Side-chain requirements of a nanobody against a BolA/IbaG family protein

The site posed a problem of mixed chemistry: a binder had to cover nonpolar patches, satisfy exposed backbone groups and accommodate acidic and basic side chains lying close together. The target was a BolA/IbaG family iron-sulfur metabolism protein from Bdellovibrionales, and the binder was a nanobody, numbered here sequentially along its chain. All structures and outcomes below were computed, and remain plausible but unverified predictions.

Target sequence: MPENKNLFPEITDLGYNACSMTAEEMEKRLKATYPQSTVAVIDSRGDQHHFEIRIKAPELETKTLIERHQEIMSVFDKELKSGEIHALSIKTL

Starting nanobody: EVQLVESGGGLVQAGGSLRLSCVASGIGANLKFMAWYRQPPGNERDWVATIYEDVANYADSVKGRFTVSRDNAKNTLYLQMNSLEPEDTATYYCWDLLRDIWGQGTLVTVSS

Backbone model:
Amino acid sequence: MPENKNLFPEITDLGYNACSMTAEEMEKRLKATYPQSTVAVIDSRGDQHHFEIRIKAPELETKTLIERHQEIMSVFDKELKSGEIHALSIKTL
Amino acid sequence: EVQLVESGGGLVQAGGSLRLSCVASGIGANLKFMAWYRQPPGNERDWVATIYEDVANYADSVKGRFTVSRDNAKNTLYLQMNSLEPEDTATYYCWDLLRDIWGQGTLVTVSS
């Protein structure tokens, strides 16, 4: 069965009800994208909008800083465009 | 090396307007992944707006009053601030999300 108990979800205030992305879900998506990675995602302000990503992955080690950051941001392209994520701070290890 | 320099801050009366500039210099500078933040006196930096490629998103407190724009020929990001309130008093920073580089900030003081 679909998970939708309400076929017409209410339009809600941005932030708390529209947020489908947590630090845990971001880690899962990053690990799925980079299966050999070590990933930690921190909700750095406790607001579900600001995240710090710490990641080490073999696929990234041969890339420039700019290429690494752009690639990682694109994993969250939808959420950055919708405003669900306000900003990412990326640290590649 | 890319550097960001904010300007356009100053003292303005409530209800007034200011336009802030953030000039990016250096080889390879672009303005596709940028943000504006502000730090009120004695407080943490607050998110104001993010530009991700061609889409801008704004904090609820500034929607309808603040607008971001950019001039790629001048490597300059703008923040147009209208209907300013005393609560908008802060140091305003631009941030290049891609490069993780911040400007030094420009002070905006809104008097009642």

The first candidate carried N57L in CDR2, where the binder's Asn57 had hydrogen-bonded to the backbone of target Lys81 and rested against Gly83. Its predicted affinity was severely compromised relative to the start. No reliable bound arrangement emerged, perhaps because leucine offered nothing polar to the exposed backbone.

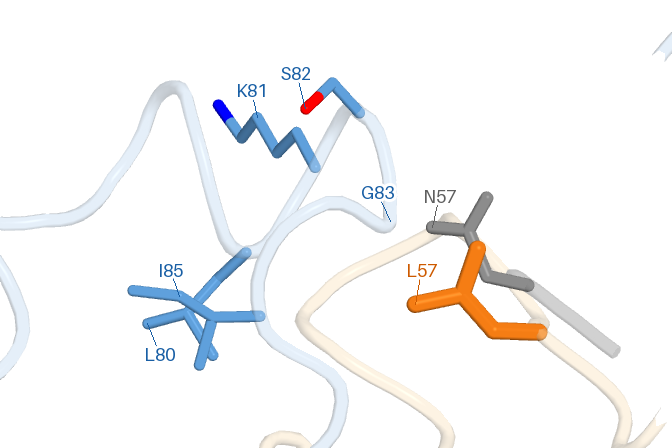
N57L near target Lys81, Ser82 and Gly83, with the old side chain gray, the new one orange and target residues blue. The close-ups each come from a single predicted structure, whose polar contacts are dashed; the text follows the consensus of the predictions, so the two can differ.

The next candidate combined F33Y, A56I, R99L and D100N. The binder's Phe33 had lain against target Gln70 and Met73, Ala56 had no consistent partner, Arg99 had touched Ile66, and Asp100 had formed a salt bridge with Lys91. Together, the swaps pushed predicted binding upward and were carried forward. Tyr33 kept the same partners, Ile56 still had none, Leu99 only grazed target Ile66, and Asn100 hydrogen-bonded to target Ser89. No single swap could be credited.

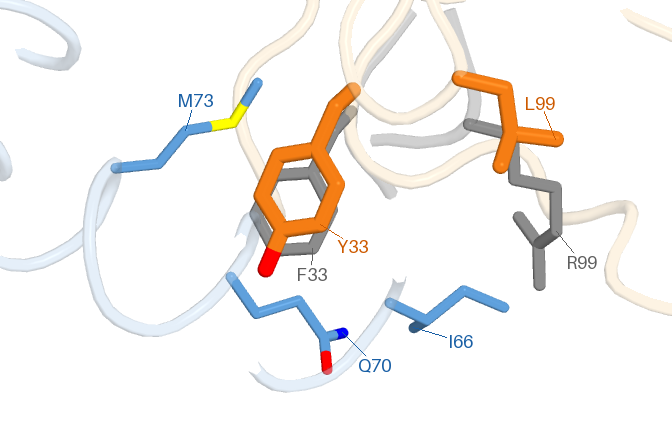
F33Y and R99L with target Ile66, Gln70 and Met73.

T50A removed a CDR2 hydroxyl that had hydrogen-bonded to the backbone of target His86. This variant was expected to bind far more weakly than the best design so far. Alanine scarcely reached His86, while the binder's Tyr33 lost target Gln70 and its Asn57 lost a hydrogen bond to the target Leu80 backbone. The threonine probably helped position the wider interface.

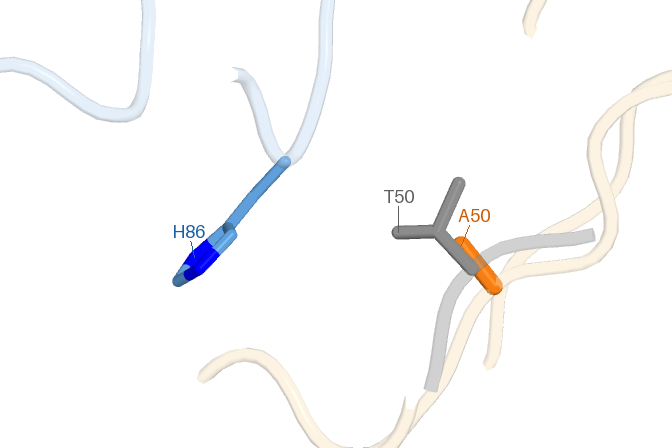
T50A beside target His86.

E53G deleted a CDR2 carboxylate that had paired with target Lys81 but also sat near the like-charged Asp77. The result was likely a poorer binder than the best design so far. Gly53 made no lasting contact, although the binder's Tyr52 gained a hydrogen bond to the target Met73 backbone. Relief from repulsion apparently did not repay the lost salt bridge, and glycine may have loosened the loop.

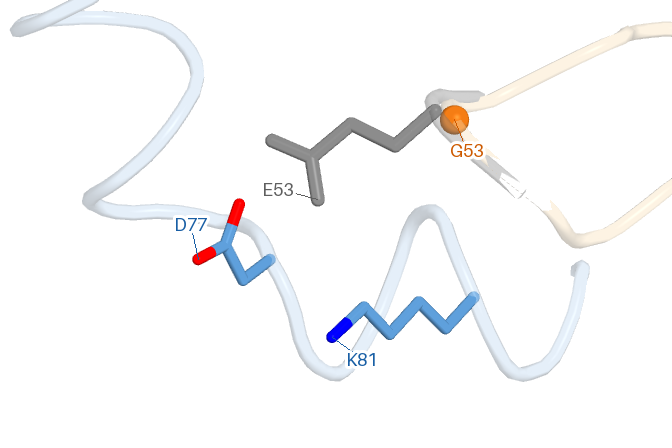
E53G with target Asp77 and Lys81.

E53K reversed the charge of that same glutamate between target Asp77 and Lys81. Predicted affinity improved, and the swap was kept. Lys53 formed a salt bridge with Asp77, which suggested that it succeeded where glycine had not by turning a repulsion into an attraction.

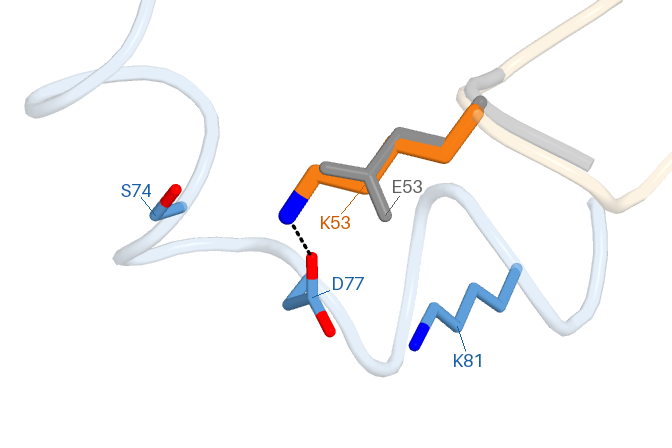
E53K with target Ser74, Asp77 and Lys81.

N57R replaced the asparagine that now hydrogen-bonded to the backbones of target Leu80 and Lys81 and touched Gly83. It drove modelled binding sharply downward. Arginine kept the bond to Lys81 and leaned on target Ser82, but lost Leu80 and Gly83. Hydrogen bonding alone thus seemed insufficient without a compact side chain.

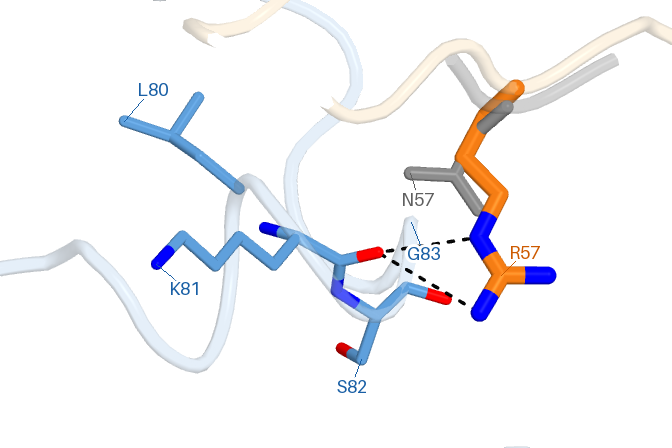
N57R with target Leu80, Lys81, Ser82 and Gly83.

Y33K, K53E, I56T and N100D were introduced together. The binder's Tyr33 had covered target Gln70 and Met73, Lys53 had paired with Asp77, Ile56 had lacked a steady partner, and Asn100 had bonded to Ser89. Binding was expected to be much weaker than for the best design so far. The complex could not be modelled with confidence. Loss of the ring and the return of an acid beside target Asp77 were plausible causes, but could not be separated.

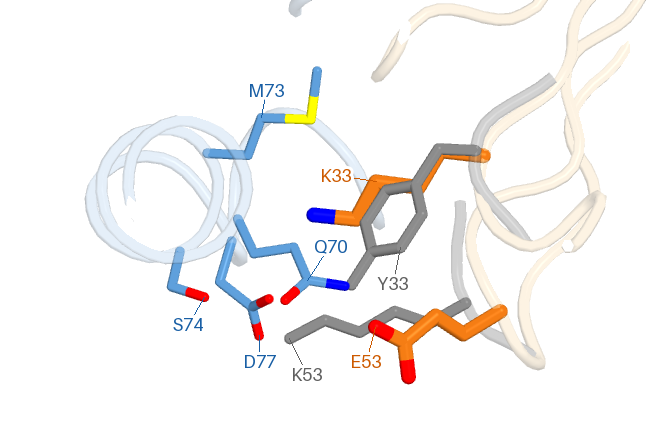
Y33K and K53E laid onto the earlier design's pose, with target Gln70, Met73, Ser74 and Asp77.

L97T altered a CDR3 leucine that had packed against target Ala87. It likely made a far poorer binder than the best design so far. No dependable binding geometry was found, possibly because the shorter, more polar threonine could not fill this nonpolar contact.

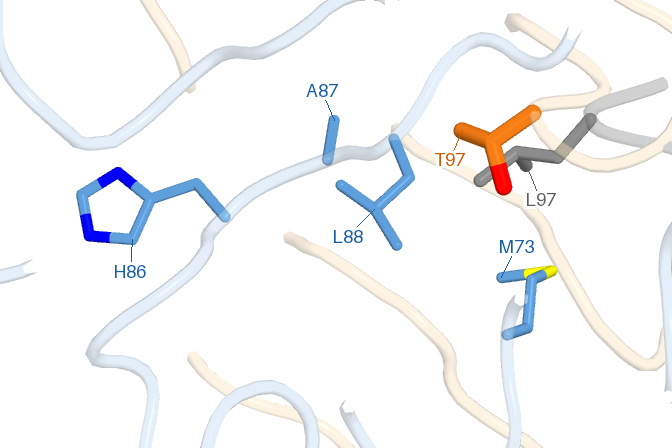
L97T near target Met73, His86, Ala87 and Leu88.

Y33H changed the CDR1 ring lying against target Gln70 and Met73. Predicted affinity was heavily compromised. The nanobody's placement became uncertain, suggesting that a smaller, more polar ring covered the methionine less well than phenylalanine or tyrosine.

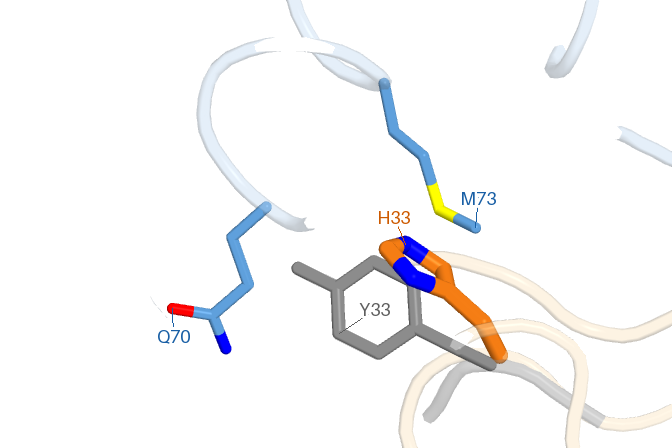
Y33H laid onto the earlier design's pose, with target Gln70 and Met73.

N57W put an indole in place of the asparagine that engaged target Leu80, Lys81 and Gly83. Computed binding fell steeply. Tryptophan kept the Lys81 backbone bond and touched target Lys81, Ser82 and Gly83, but the Leu80 bond disappeared. The binder's Trp47 and Thr50 gained packing against target His50 and His86, respectively, yet its Tyr33 lost Gln70 and its Lys53 approached the like-charged Lys81. The added bulk probably shifted the interface unfavorably.

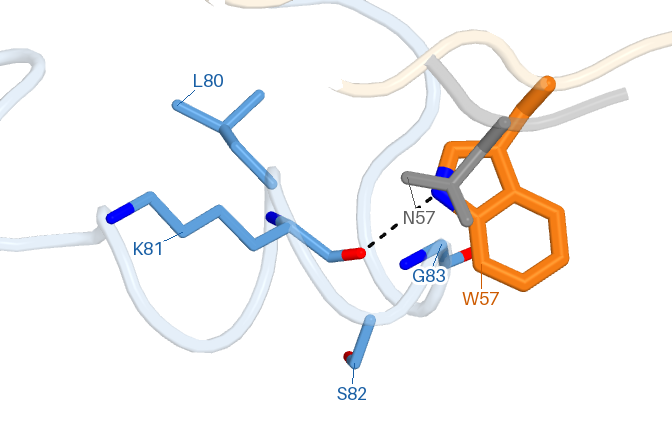
N57W with target Leu80, Lys81, Ser82 and Gly83.

Y52H replaced a CDR2 tyrosine that had contacted target Met73, Asp77, Leu80 and Lys81, hydrogen-bonding to Asp77 and the Met73 backbone. Much weaker binding was expected than for the best design so far. No credible complex resulted. Histidine presumably lacked the reach and nonpolar surface to serve these partners together.

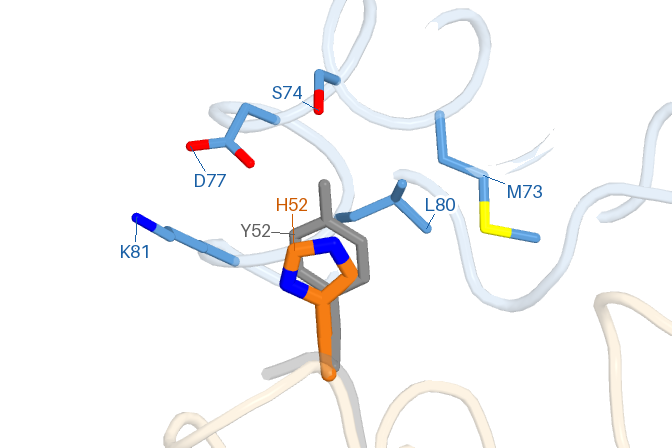
Y52H laid onto the earlier design's pose, with target Met73, Asp77, Leu80 and Lys81.

W95L shrank a CDR3 residue that had rested against target Ala87. This was likely a better binder, and it became the best design so far. Leu95 had no persistent contact with the target, so the contacts did not explain the gain.

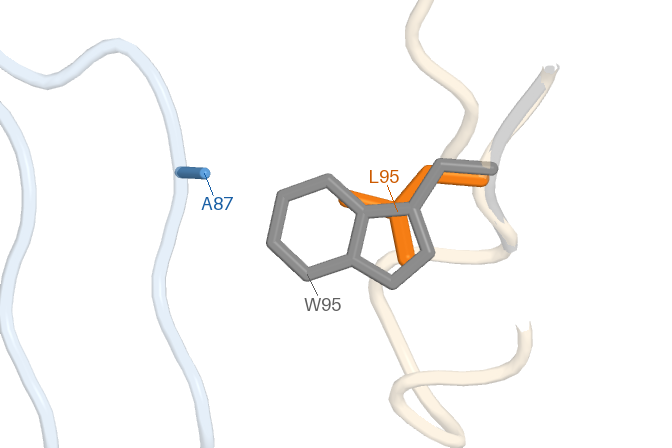
W95L near target Ala87.

Another candidate combined I27Y, T50I, N57M and L97K. The binder's Ile27 had no regular partner, Thr50 and Asn57 had bonded to the backbones of target His86 and Lys81, respectively, and Leu97 had touched Ala87. Predicted affinity was severely compromised, and the binding mode was left undefined. Three of these positions had already appeared sensitive, so no one swap could be blamed.

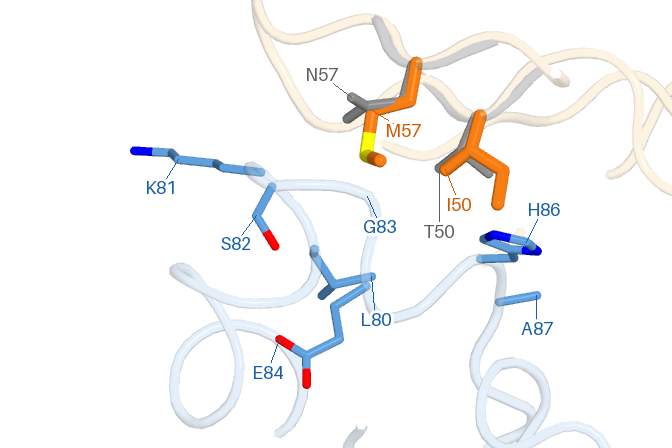
N57M and T50I laid onto the earlier design's pose, with target Lys81, Gly83, His86 and Ala87.

Y33D exchanged the ring on target Gln70 and Met73 for a short acid. It pushed predicted binding far downward. Asp33 touched only Met73, and the binder's Asn100 lost its hydrogen bond to target Ser89. As with histidine, a smaller polar group seemed a poor cover for this surface.

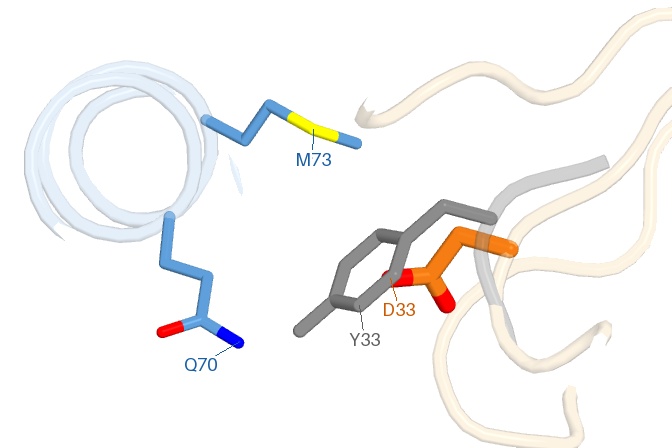
Y33D with target Gln70 and Met73.

N100I removed the CDR3 amide that had hydrogen-bonded to target Ser89. Binding was expected to be on par with the best design so far, which was retained. Isoleucine packed against Ser89 instead, suggesting that the hydrogen bond was replaceable.

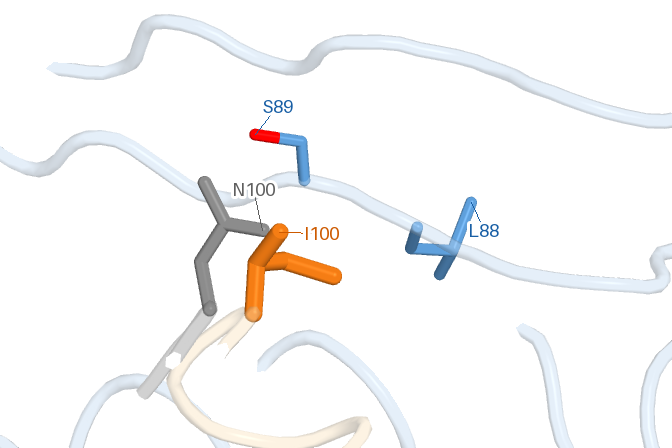
N100I with target Leu88 and Ser89.

L98H changed a CDR3 leucine that had nestled against target His69, Gln70 and Met73, with a backbone hydrogen bond to His69. The variant was likely a much poorer binder than the best design so far. It could not be placed reliably on the target. Since histidine has the same backbone, the likelier cause was a flat, polar ring in a space suited to an aliphatic group.

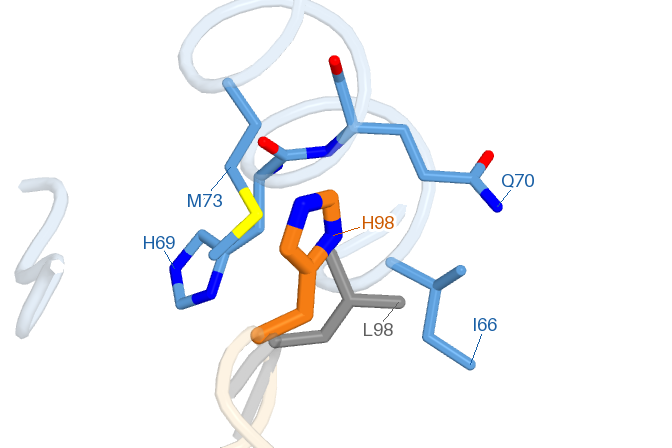
L98H laid onto the earlier design's pose, with target Ile66, His69, Gln70 and Met73.

Y52E substituted an acid for the tyrosine that spanned target Met73, Asp77, Leu80 and Lys81 and hydrogen-bonded to Asp77. Predicted affinity dropped greatly, and no trustworthy arrangement remained. Like histidine, glutamate gave up tyrosine's broad surface, and it would probably also have repelled Asp77.

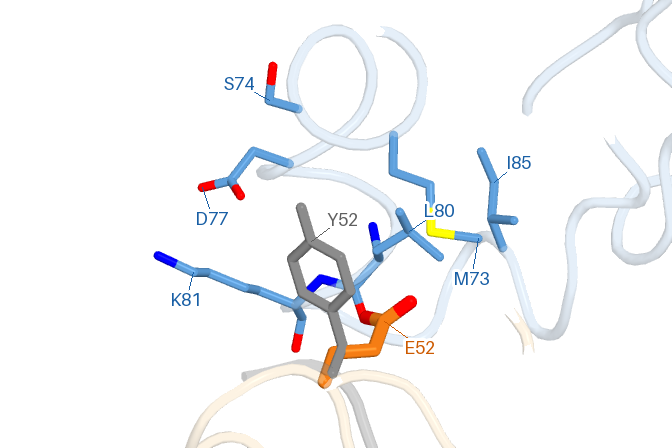
Y52E laid onto the earlier design's pose, with target Met73, Asp77, Leu80 and Lys81.

The best design overall carried F33Y, E53K, A56I, W95L, R99L and D100N. Its interface was modelled with confidence, and it was predicted to bind far better than the start.

Final nanobody: EVQLVESGGGLVQAGGSLRLSCVASGIGANLKYMAWYRQPPGNERDWVATIYKDVINYADSVKGRFTVSRDNAKNTLYLQMNSLEPEDTATYYCLDLLLNIWGQGTLVTVSS

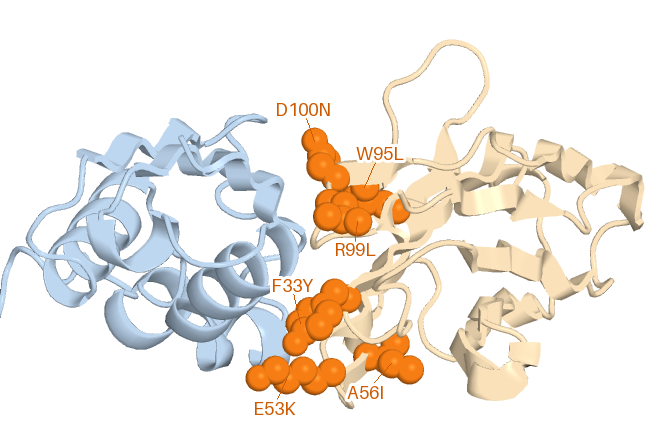
The final complex, with the target pale blue, the binder pale orange and side chains that differ from the start as orange spheres.

The predictions favored a binder that covered the target's helical surface around Met73 with sizeable, largely nonpolar side chains: Tyr33 against Gln70 and Met73, Leu98 against His69, Gln70 and Met73, and Tyr52 reaching from Met73 to Lys81 while hydrogen-bonding to Asp77. Target Asp77 was best met by lysine at binder position 53. Exposed target backbone called for compact polar residues, Thr50 at His86 and Asn57 at Lys81, while target Ala87 was well served by the binder's Leu97.

Leucine was preferred to tryptophan at binder position 95, and position 100 accepted asparagine or isoleucine. The binder's framework contacts, including Tyr37 with target His50 and Trp47 with His86, were never varied. The predictions disfavored histidine at binder positions 33, 52 and 98, acids at 33 or facing target Asp77, alanine at 50, glycine at 53, threonine at 97, and bulky or nonpolar replacements for Asn57.